# Editing a minibinder against a tetratricopeptide repeat protein

The binder covers a mostly helical surface on a tetratricopeptide repeat protein from unclassified Candidatus Omnitrophota. Two stretches of the target chain form this surface, which mixes phenylalanines, tyrosines and methionines with charged and polar side chains.

Target sequence: MKVRKTIFIIILTFAMEYSAFATDMTKIYKKAESDAKGGHADFAFMGYRKVLSANPKESYKQQALFAVAEYYYKMSDHKNSAKYFKEYLKVSKDENGRLFAFVYLMKLAKIEKNESLIVDLESEIKLVKRNSFIFDNTKEYSFESPLNRNHRAVYYIDKIEFYVEKENIASIFF

Starting minibinder, 70 residues: MTEKQVLARLLEDPDEPEEAKRRVREAGGDPDVVAAKLRRRFESMIRSYEKSPNADPEQLAQLREIKARV

Predicted complex (target, then binder):
């Protein structure tokens, strides 16, 4: 009788911990999104970091990686920023998000003065949307980052201009 | 190490504020100047977040504890 109650309590405790864990990650992710939309990037970063530590599902992982990388970039932690943008590129299928991950990595490569990496990253950036650019002399692509910051790429005949919240952050010439 | 870099590290691992002070000294910085800037940033963050309907009391408590140790 006590053995059956002990086994039942163990099973119930496991079910409660599993349920609490799953709820926590969804709750933490949604709160991080809301904090970012409310202009609280520091708190969104804390939430996205917690999400990453818990082996998140692919969609949460993709979003959290970009947010964390972007936050580290804002804070001038170039090593961690590059690390998380590289991880983002391994998992993301969002073409516009990938474009800006390459742009951030290029800017970090310029800070490191890694000339061969700069050339490689500029080549990757120039190939994104190339067919659309050839047939449309001016083309704009948007990406709302998980930190709720607007990213825009504007294609001209001779260059690509990259903007975050209306600030030009990079220019790449053909 | 700048105050922005220290802030990101403290938000990543809030149990490491003494490590951050040590790194500032090793880099030749003045930890009192960095600490004053960090206190100001934490105060601003907390005041702004307290007004949010989405504010998490546990996160606020954590930030207040970090601020007190800085």
């Amino acid at each position: 009788m006590k053995v059956r109650k002990t086994i039942f309590i163990i099973i119930l405790t496991f079910a409660m911990e599993y349920s609490a864990f799953a709820t926590d990650m969804t709750k933490i992710y949604k709160k991080a999104e809301s904090d970012a939309k409310g202009g609280h990037a520091d708190f969104a970063f804390m939430g996205y970091r917690k999400v990453l530590s818990a082996n998140p599902k692919e969609s949460y992982k993709q979003q959290a990686l970009f947010a964390v990388a972007e936050y580290y970039y804002k804070m001038s932690d170039h090593k961690n920023s590059a690390k998380y943008f590289k991880e983002y590129l391994k998992v993301s299928k969002d073409e516009n998000g990938r474009l800006f991950a390459f742009v951030y990595l290029m800017k970090l490569a310029k800070i490191e003065k890694n000339e061969s990496l700069i050339v490689d990253l500029e080549s990757e950036i120039k190939l994104v949307k190339r067919n659309s650019f050839i047939f449309d002399n001016t083309k704009e692509y948007s990406f709302e980052s998980p930190l709720n910051r607007n990213h825009r790429a504007v294609y001209y005949i001779d260059k690509i201009e990259f903007y975050v919240e209306k600030e030009n952050i990079a220019s790449i010439f053909f | 190490m700048t105050e922005k870099q220290v802030l990101a590290r403290l938000l990543e691992d809030p149990d490491e504020p003494e490590e951050a002070k040590r790194r500032v000294r090793e880099a030749g910085g003045d930890p009192d100047v960095v600490a004053a800037k960090l206190r100001r940033r934490f105060e601003s963050m907390i005041r702004s977040y307290e007004k949010s309907p989405n504010a998490d009391p546990e996160q606020l408590a954590q930030l207040r504890e970090i601020k007190a140790r800085v």

Every structure here is predicted, and every effect is computed from the modelled interface rather than measured. Each mutant is made from, and compared with, the best design so far, called the reference. Edits always refer to binder residues.

Mutant 1. Ser48Tyr puts a large aromatic ring on helix 3. The serine has no assignable contacts, because the starting design cannot be placed reliably on the target. The edit is computed to be unfavorable and is dropped. The mutant's placement is also uncertain, so no contact explains the loss.

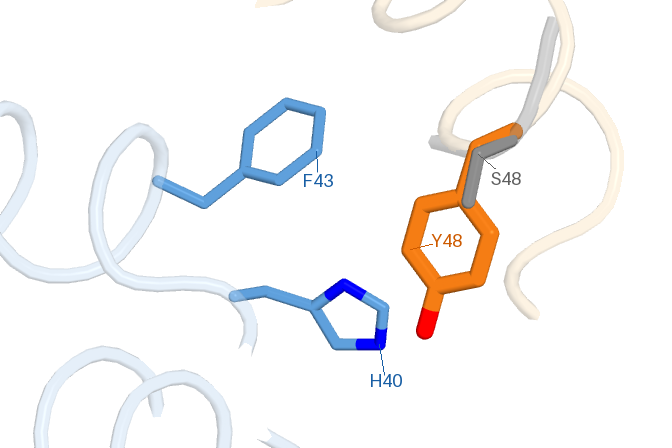
Ser48Tyr near target His40 and Phe43, with the old binder laid onto the new pose; the old side chain is gray, the new one orange and target residues blue. Only one of the repeated predictions is pictured each time, with dashes for its possible hydrogen bonds; the description keeps to bonds found in a majority of the models.

Mutant 2. Leu11Glu replaces a hydrophobic residue on helix 1, likewise without known partners, with an acid. The modelled interaction gets weaker, and leucine stays. There is still no dependable pose, so the loss of useful nonpolar surface is only a guess at the cause.

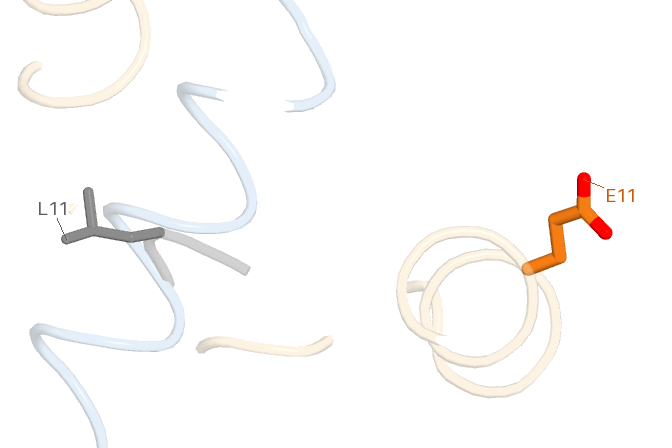
Leu11Glu, with the old binder laid onto the new pose and no target residue close enough to draw.

Mutant 3. Lys4Asn exchanges a long, positive side chain on helix 1, whose contacts are also undefined, for a short neutral amide. The computed interaction is essentially unchanged. Asn4 rests against target Met75, but this brings no net gain, and the starting design remains the reference.

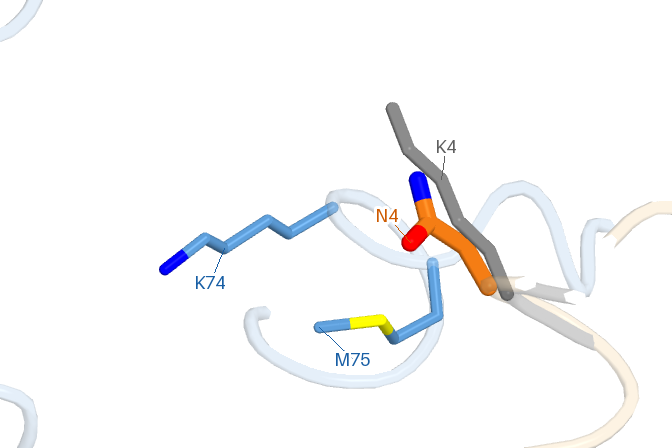
Lys4Asn beside target Lys74 and Met75.

Mutant 4. Arg9Glu reverses a charge on helix 1, where the arginine has no established partner. This edit is computed to be favorable, and the mutant becomes the reference. The binder now adopts a definite pose, yet Glu9 itself makes no lasting contact with the target. Any benefit is probably indirect.

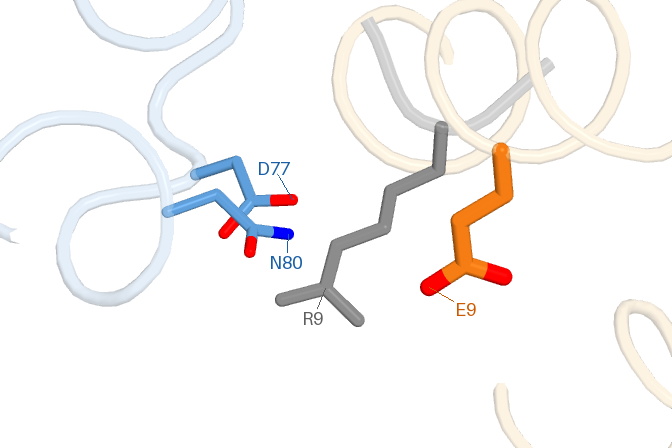
Arg9Glu near target Asp77 and Asn80.

Mutant 5. Gln5Tyr + Asn54Lys changes two amides. Gln5, on helix 1, lies against target Ser76 and hydrogen-bonds to its backbone, while Asn54, in a loop, hydrogen-bonds to target Ser34. The modelled interaction gets much weaker, and neither edit is kept. The binder no longer settles in one place. Losing hydrogen bonds in two parts of the site could explain this, but the edits cannot be judged separately.

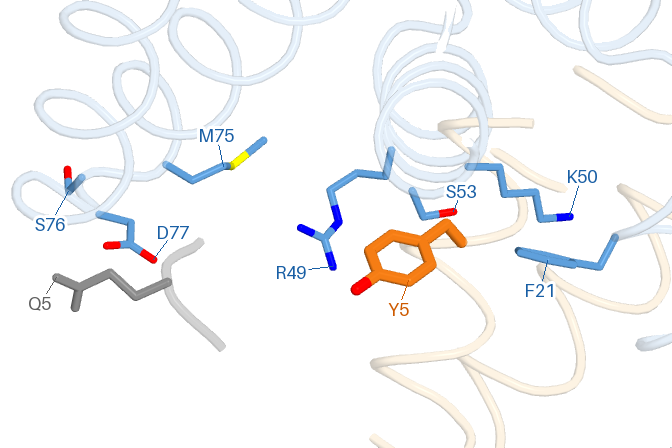
Gln5Tyr, with the mutant laid onto the earlier pose, among target residues including Met75, Ser76 and Asp77.

Mutant 6. Tyr49Met alters a helix 3 residue that hydrogen-bonds to target Lys31 and Asp35 and packs against Asp35, His40 and Phe43. It is computed to be strongly unfavorable, so the reference stands. No reliable pose remains. Methionine is hydrophobic but has neither a flat ring nor a hydroxyl, and probably cannot supply tyrosine's combination of packing and hydrogen bonding.

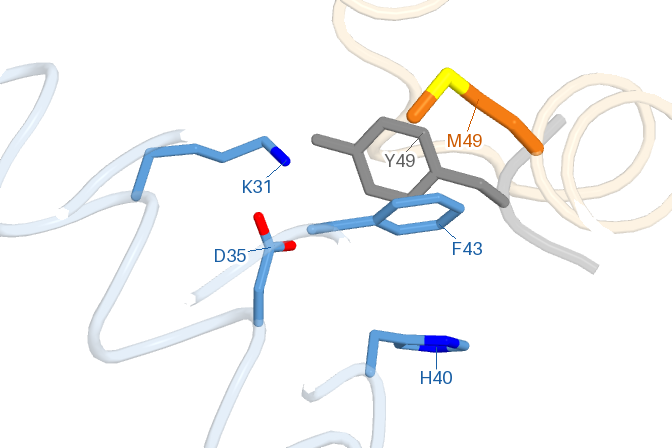
Tyr49Met with target Lys31, Asp35, His40 and Phe43.

Mutant 7. Gln59Arg adds length and positive charge on helix 4, where the glutamine hydrogen-bonds to target Lys31 and touches Phe43. The result is a far weaker modelled interaction, and the edit is discarded. The mutant cannot be positioned with confidence. One plausible reason is that arginine cannot accept a hydrogen bond from the lysine through its side chain and would repel it instead.

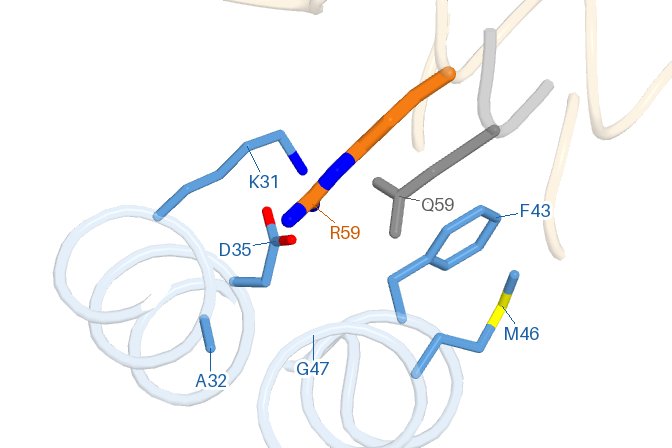
Gln59Arg, with the mutant laid onto the earlier pose, near target Lys31, Asp35, Phe43 and Met46.

Mutant 8. Lys4Ser shortens a side chain that, in the current reference, lies against target Met75. The modelled interaction weakens sharply, and lysine is retained. The defined pose disappears as well. Serine may be too short to reach the methionine, which both lysine and the earlier asparagine can touch.

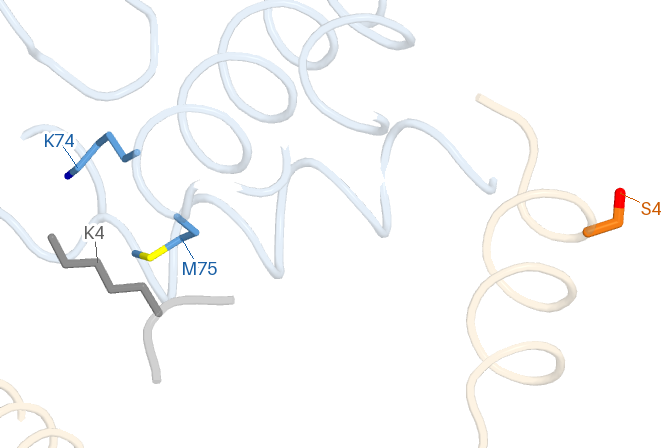
Lys4Ser, with the mutant laid onto the earlier pose, beside target Lys74 and Met75.

Mutant 9. Asp56His replaces a loop acid that sits against target Lys31. Computed to be highly unfavorable, it is left behind. The mutant has no trustworthy pose from which to read contacts. A negative charge may help near that lysine, or the aspartate may help shape the loop leading into helix 4.

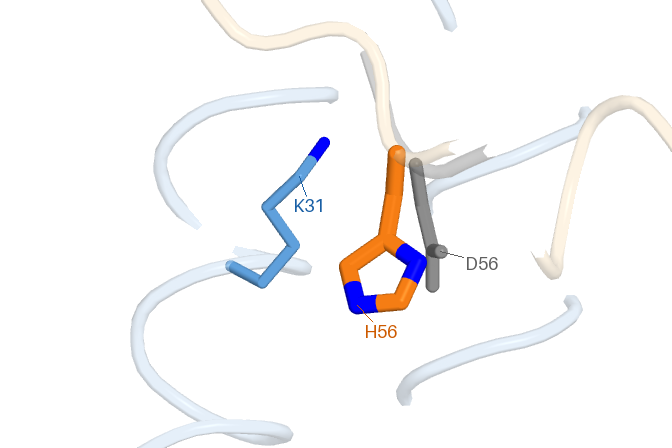
Asp56His next to target Lys31.

Mutant 10. Glu12Ala trims a helix 1 residue that packs against target Arg49, forms a salt bridge with it and hydrogen-bonds to target Tyr72. The modelled interaction gets stronger, giving a new reference. Ala12 nestles against target Phe45 and Arg49, while binder Glu9 now comes close to the like charge of target Asp77. A nonpolar group may suit the spot beside Phe45 better than an acid, whose polar bonds need not repay the cost of shedding water.

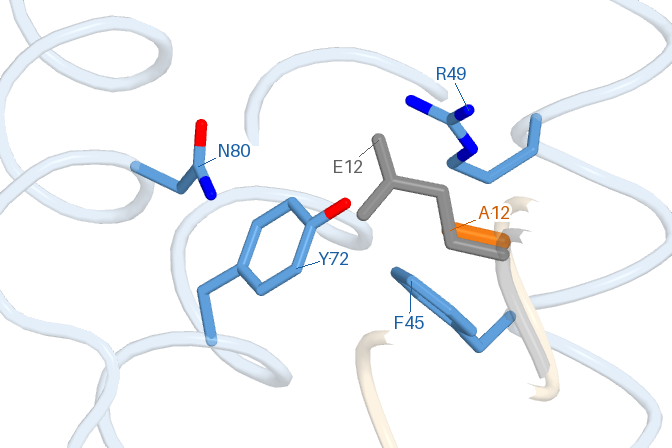
Glu12Ala with target Phe45, Arg49, Tyr72 and Asn80.

Mutant 11. Leu63Val places a smaller hydrophobic residue on helix 4, where leucine contacts target Phe43 and Met46. The change is computed to be favorable and is carried forward. Val63 keeps both partners. Binder Gln62 gains a contact with target Met46, and binder Leu11 loses one with target Tyr71. The shorter side chain may let helix 4 sit more comfortably on this patch.

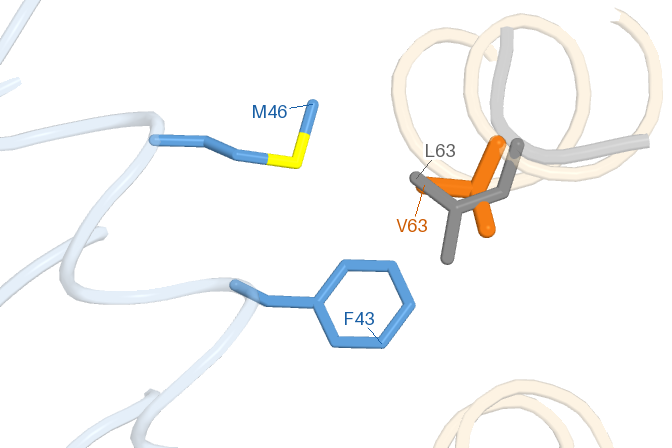
Leu63Val against target Phe43 and Met46.

Mutant 12. Glu9Arg + Ser44Arg restores the original arginine on helix 1 and adds another on helix 3. Neither outgoing residue has a steady target contact. Together the edits strengthen the modelled interaction, and both enter the reference. Arg9 forms a salt bridge with target Asp77, whereas Arg44 finds no regular partner. Binder Asp13 gains a salt bridge with target Arg49 and binder Pro14 meets target Met46, while binder Ser52 and Gln62 let go of target His40 and Met46, respectively. Turning repulsion near Asp77 into attraction is a tempting explanation, but neither edit is isolated here. The opposite swap helps in mutant 4, so the preference at position 9 may depend on the rest of the binder.

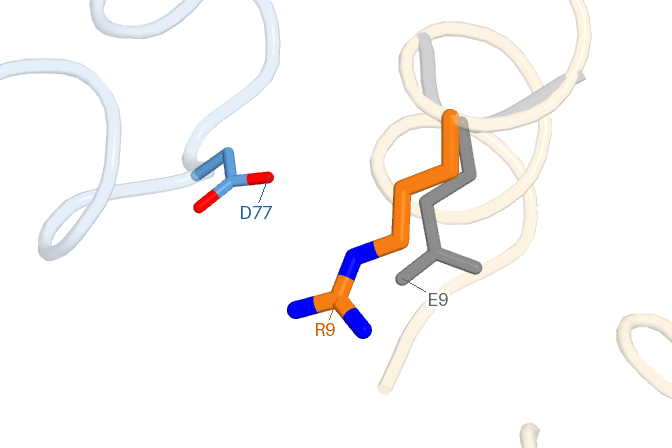
Glu9Arg near target Asp77.

Mutant 13. Lys4Leu offers target Met75 a branched, uncharged neighbor in place of the lysine that touches it. The edit is computed to be unfavorable and is not adopted. Leu4 still meets Met75, but the binder's Asp13 and Pro14 contacts vanish and its Gln62 returns to target Met46. Touching the methionine is apparently not the whole story, and lysine's charge or flexibility may influence how helix 1 sits.

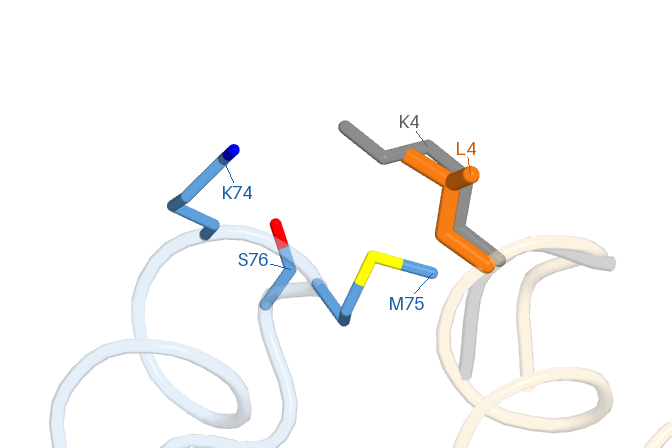
Lys4Leu with target Lys74, Met75 and Ser76.

Mutant 14. Ala8Tyr enlarges a helix 1 residue whose methyl group lies against target Tyr72 and Met75. The modelled interaction becomes much weaker, so alanine stays. Tyr8 keeps those partners and adds packing and a hydrogen bond to target Asp77, and binder Arg41 pairs with target Asp42. However, binder Gln5 loses its hold on target Ser76, and binder Arg9 loses its salt bridge. The ring probably displaces its neighbors, costing more than its own contacts provide.

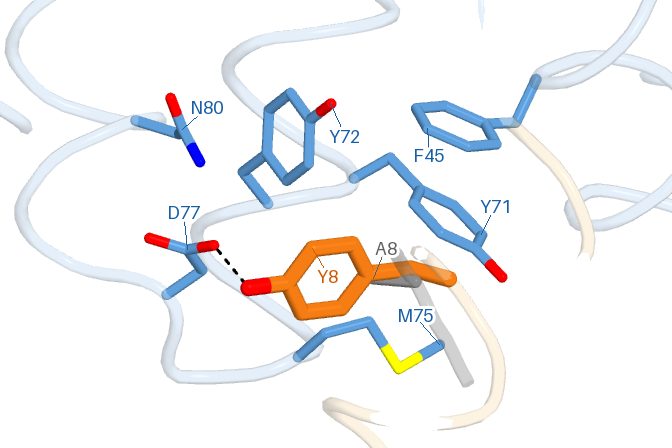
Ala8Tyr among target residues including Tyr72, Met75 and Asp77.

Mutant 15. Tyr49Glu substitutes an acid for the tyrosine that hydrogen-bonds to target Lys31 and Asp35 and leans on Asp35, His40 and Phe43. The computed effect is very unfavorable, and the reference holds. Glu49 makes a salt bridge with Lys31 and still touches Phe43, but it brings negative charge close to Asp35. New salt bridges from binder Arg41 and Glu58 to target Asp42 and Lys50 do not compensate, and the binder loses its Asp13 and Pro14 contacts and a backbone hydrogen bond from Asn54. Together with Tyr49Met, this suggests that the site prefers a neutral ring able to hydrogen-bond.

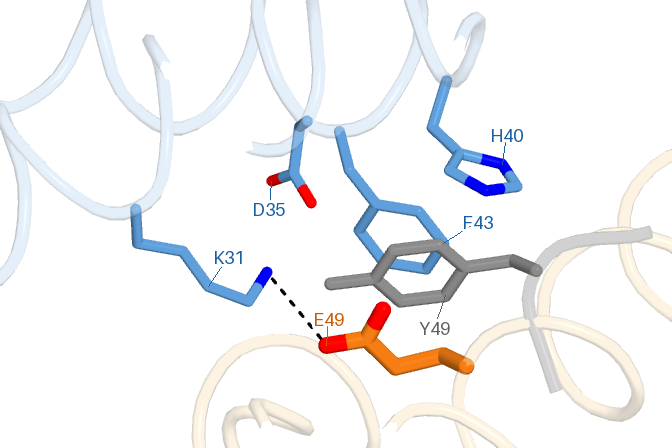
Tyr49Glu with target Lys31, Asp35, His40 and Phe43.

Mutant 16. Ala8Pro puts proline into helix 1, at the alanine facing target Tyr72 and Met75. The modelled interaction gets weaker, and the edit is set aside. Pro8 touches both residues and also reaches target Phe45 and Tyr71, but the binder again trades its Asp13 and Pro14 contacts for one from Gln62. Proline lacks the backbone hydrogen that a helix uses for bonding, so it may distort helix 1 and shift the following loop.

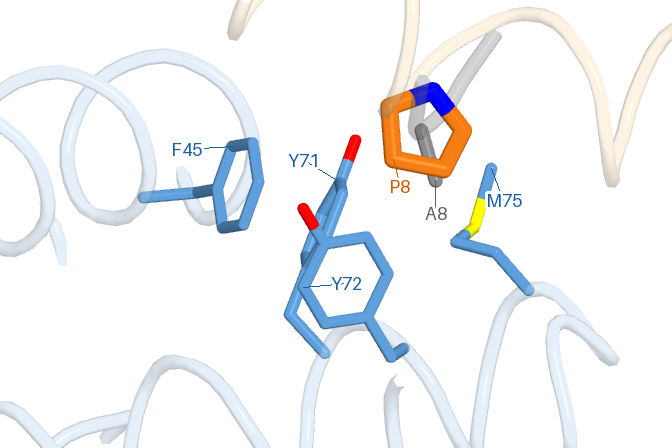
Ala8Pro, with the old binder laid onto the new pose, near target Phe45, Tyr71, Tyr72 and Met75.

Mutant 17. Lys37Leu removes a charge from helix 3, at a position with no persistent target contact. It is computed to be favorable and joins the reference. Leu37 does not engage the target either, although the backbone of binder Ala12 gains a hydrogen bond to target Arg49. Leucine might steady the binder's own fold, but the contacts do not establish this.

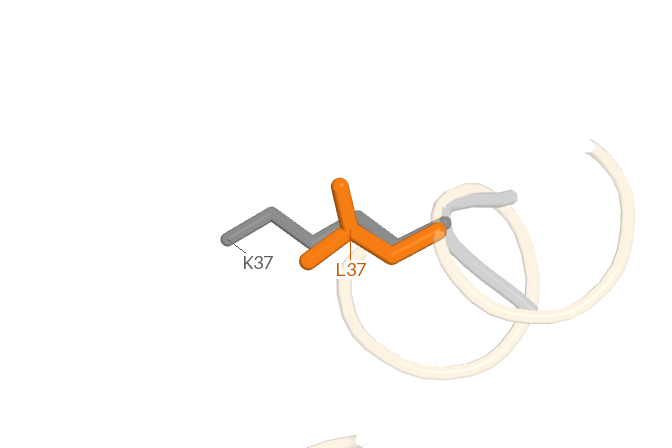
Lys37Leu, with no target residue close enough to draw.

Mutant 18. Ala12Trp introduces the largest side chain where alanine touches target Phe45 and Arg49 and bonds to Arg49 through its backbone. The modelled interaction stays about level, and alanine is kept. Trp12 preserves these contacts and extends to target Val68, Tyr72 and Tyr84. Meanwhile, binder Leu7 leaves target Met75, and binder Ser48 loses a backbone hydrogen bond to target His40. Gains and losses seem to cancel, which suggests that glutamate's drawback here is its charge more than its size.

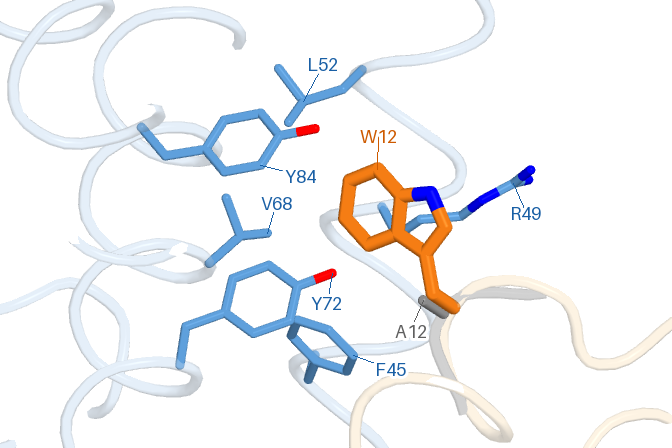
Ala12Trp among target Phe45, Arg49, Leu52, Val68, Tyr72 and Tyr84.

The best design overall is mutant 17, which carries Glu12Ala + Lys37Leu + Ser44Arg + Leu63Val relative to the start. Its modelled interaction is far stronger than that of the starting design, and its interface is predicted with confidence.

Final sequence: MTEKQVLARLLADPDEPEEAKRRVREAGGDPDVVAALLRRRFERMIRSYEKSPNADPEQLAQVREIKARV

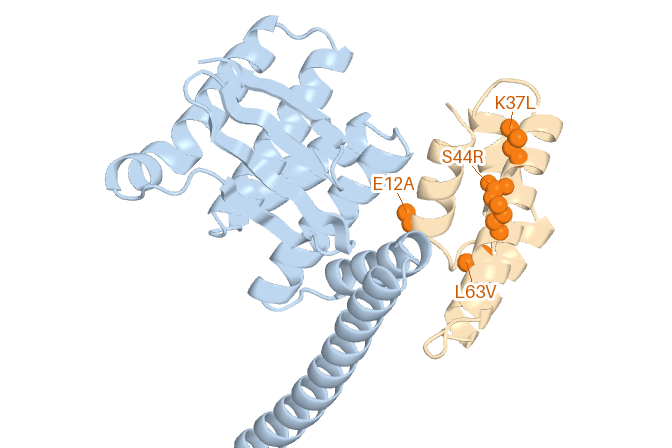
The whole final complex, with the target pale blue, the binder pale orange and the side chains that differ from the start as orange spheres.

The predictions favor a binder that covers two adjoining hydrophobic patches and makes polar contacts around them. On helix 1, Lys4, Leu7 and Ala8 gather around target Met75, while Leu11 and Ala12 cover target Phe45. Lysine is preferred to serine or leucine at position 4, and position 8 calls for a small residue that suits a helix. Position 12 favors a nonpolar side chain but tolerates bulk. Alongside these, binder Gln5 bonds to target Ser76, Asp13 pairs with target Arg49, and Pro14 rests on target Met46.

At the other patch, binder Met45, Tyr49, Gln59 and Val63 surround target Phe43. The predictions favor tyrosine at 49, with its hydrogen bonds to target Lys31 and Asp35, a neutral amide at 59 and a compact hydrophobic residue at 63. In the nearby loop, aspartate is preferred to histidine at 56, and Asn54 bonds to target Lys31 and Ser34, although it is never tested alone.

The modelled results argue against a bulky ring or proline at 8, an acid at 12 or 49, and arginine at 59. They also favor judging an edit across the whole interface, since a side chain can gain contacts while its neighbors lose theirs, and one that touches no target residue can still improve predicted binding.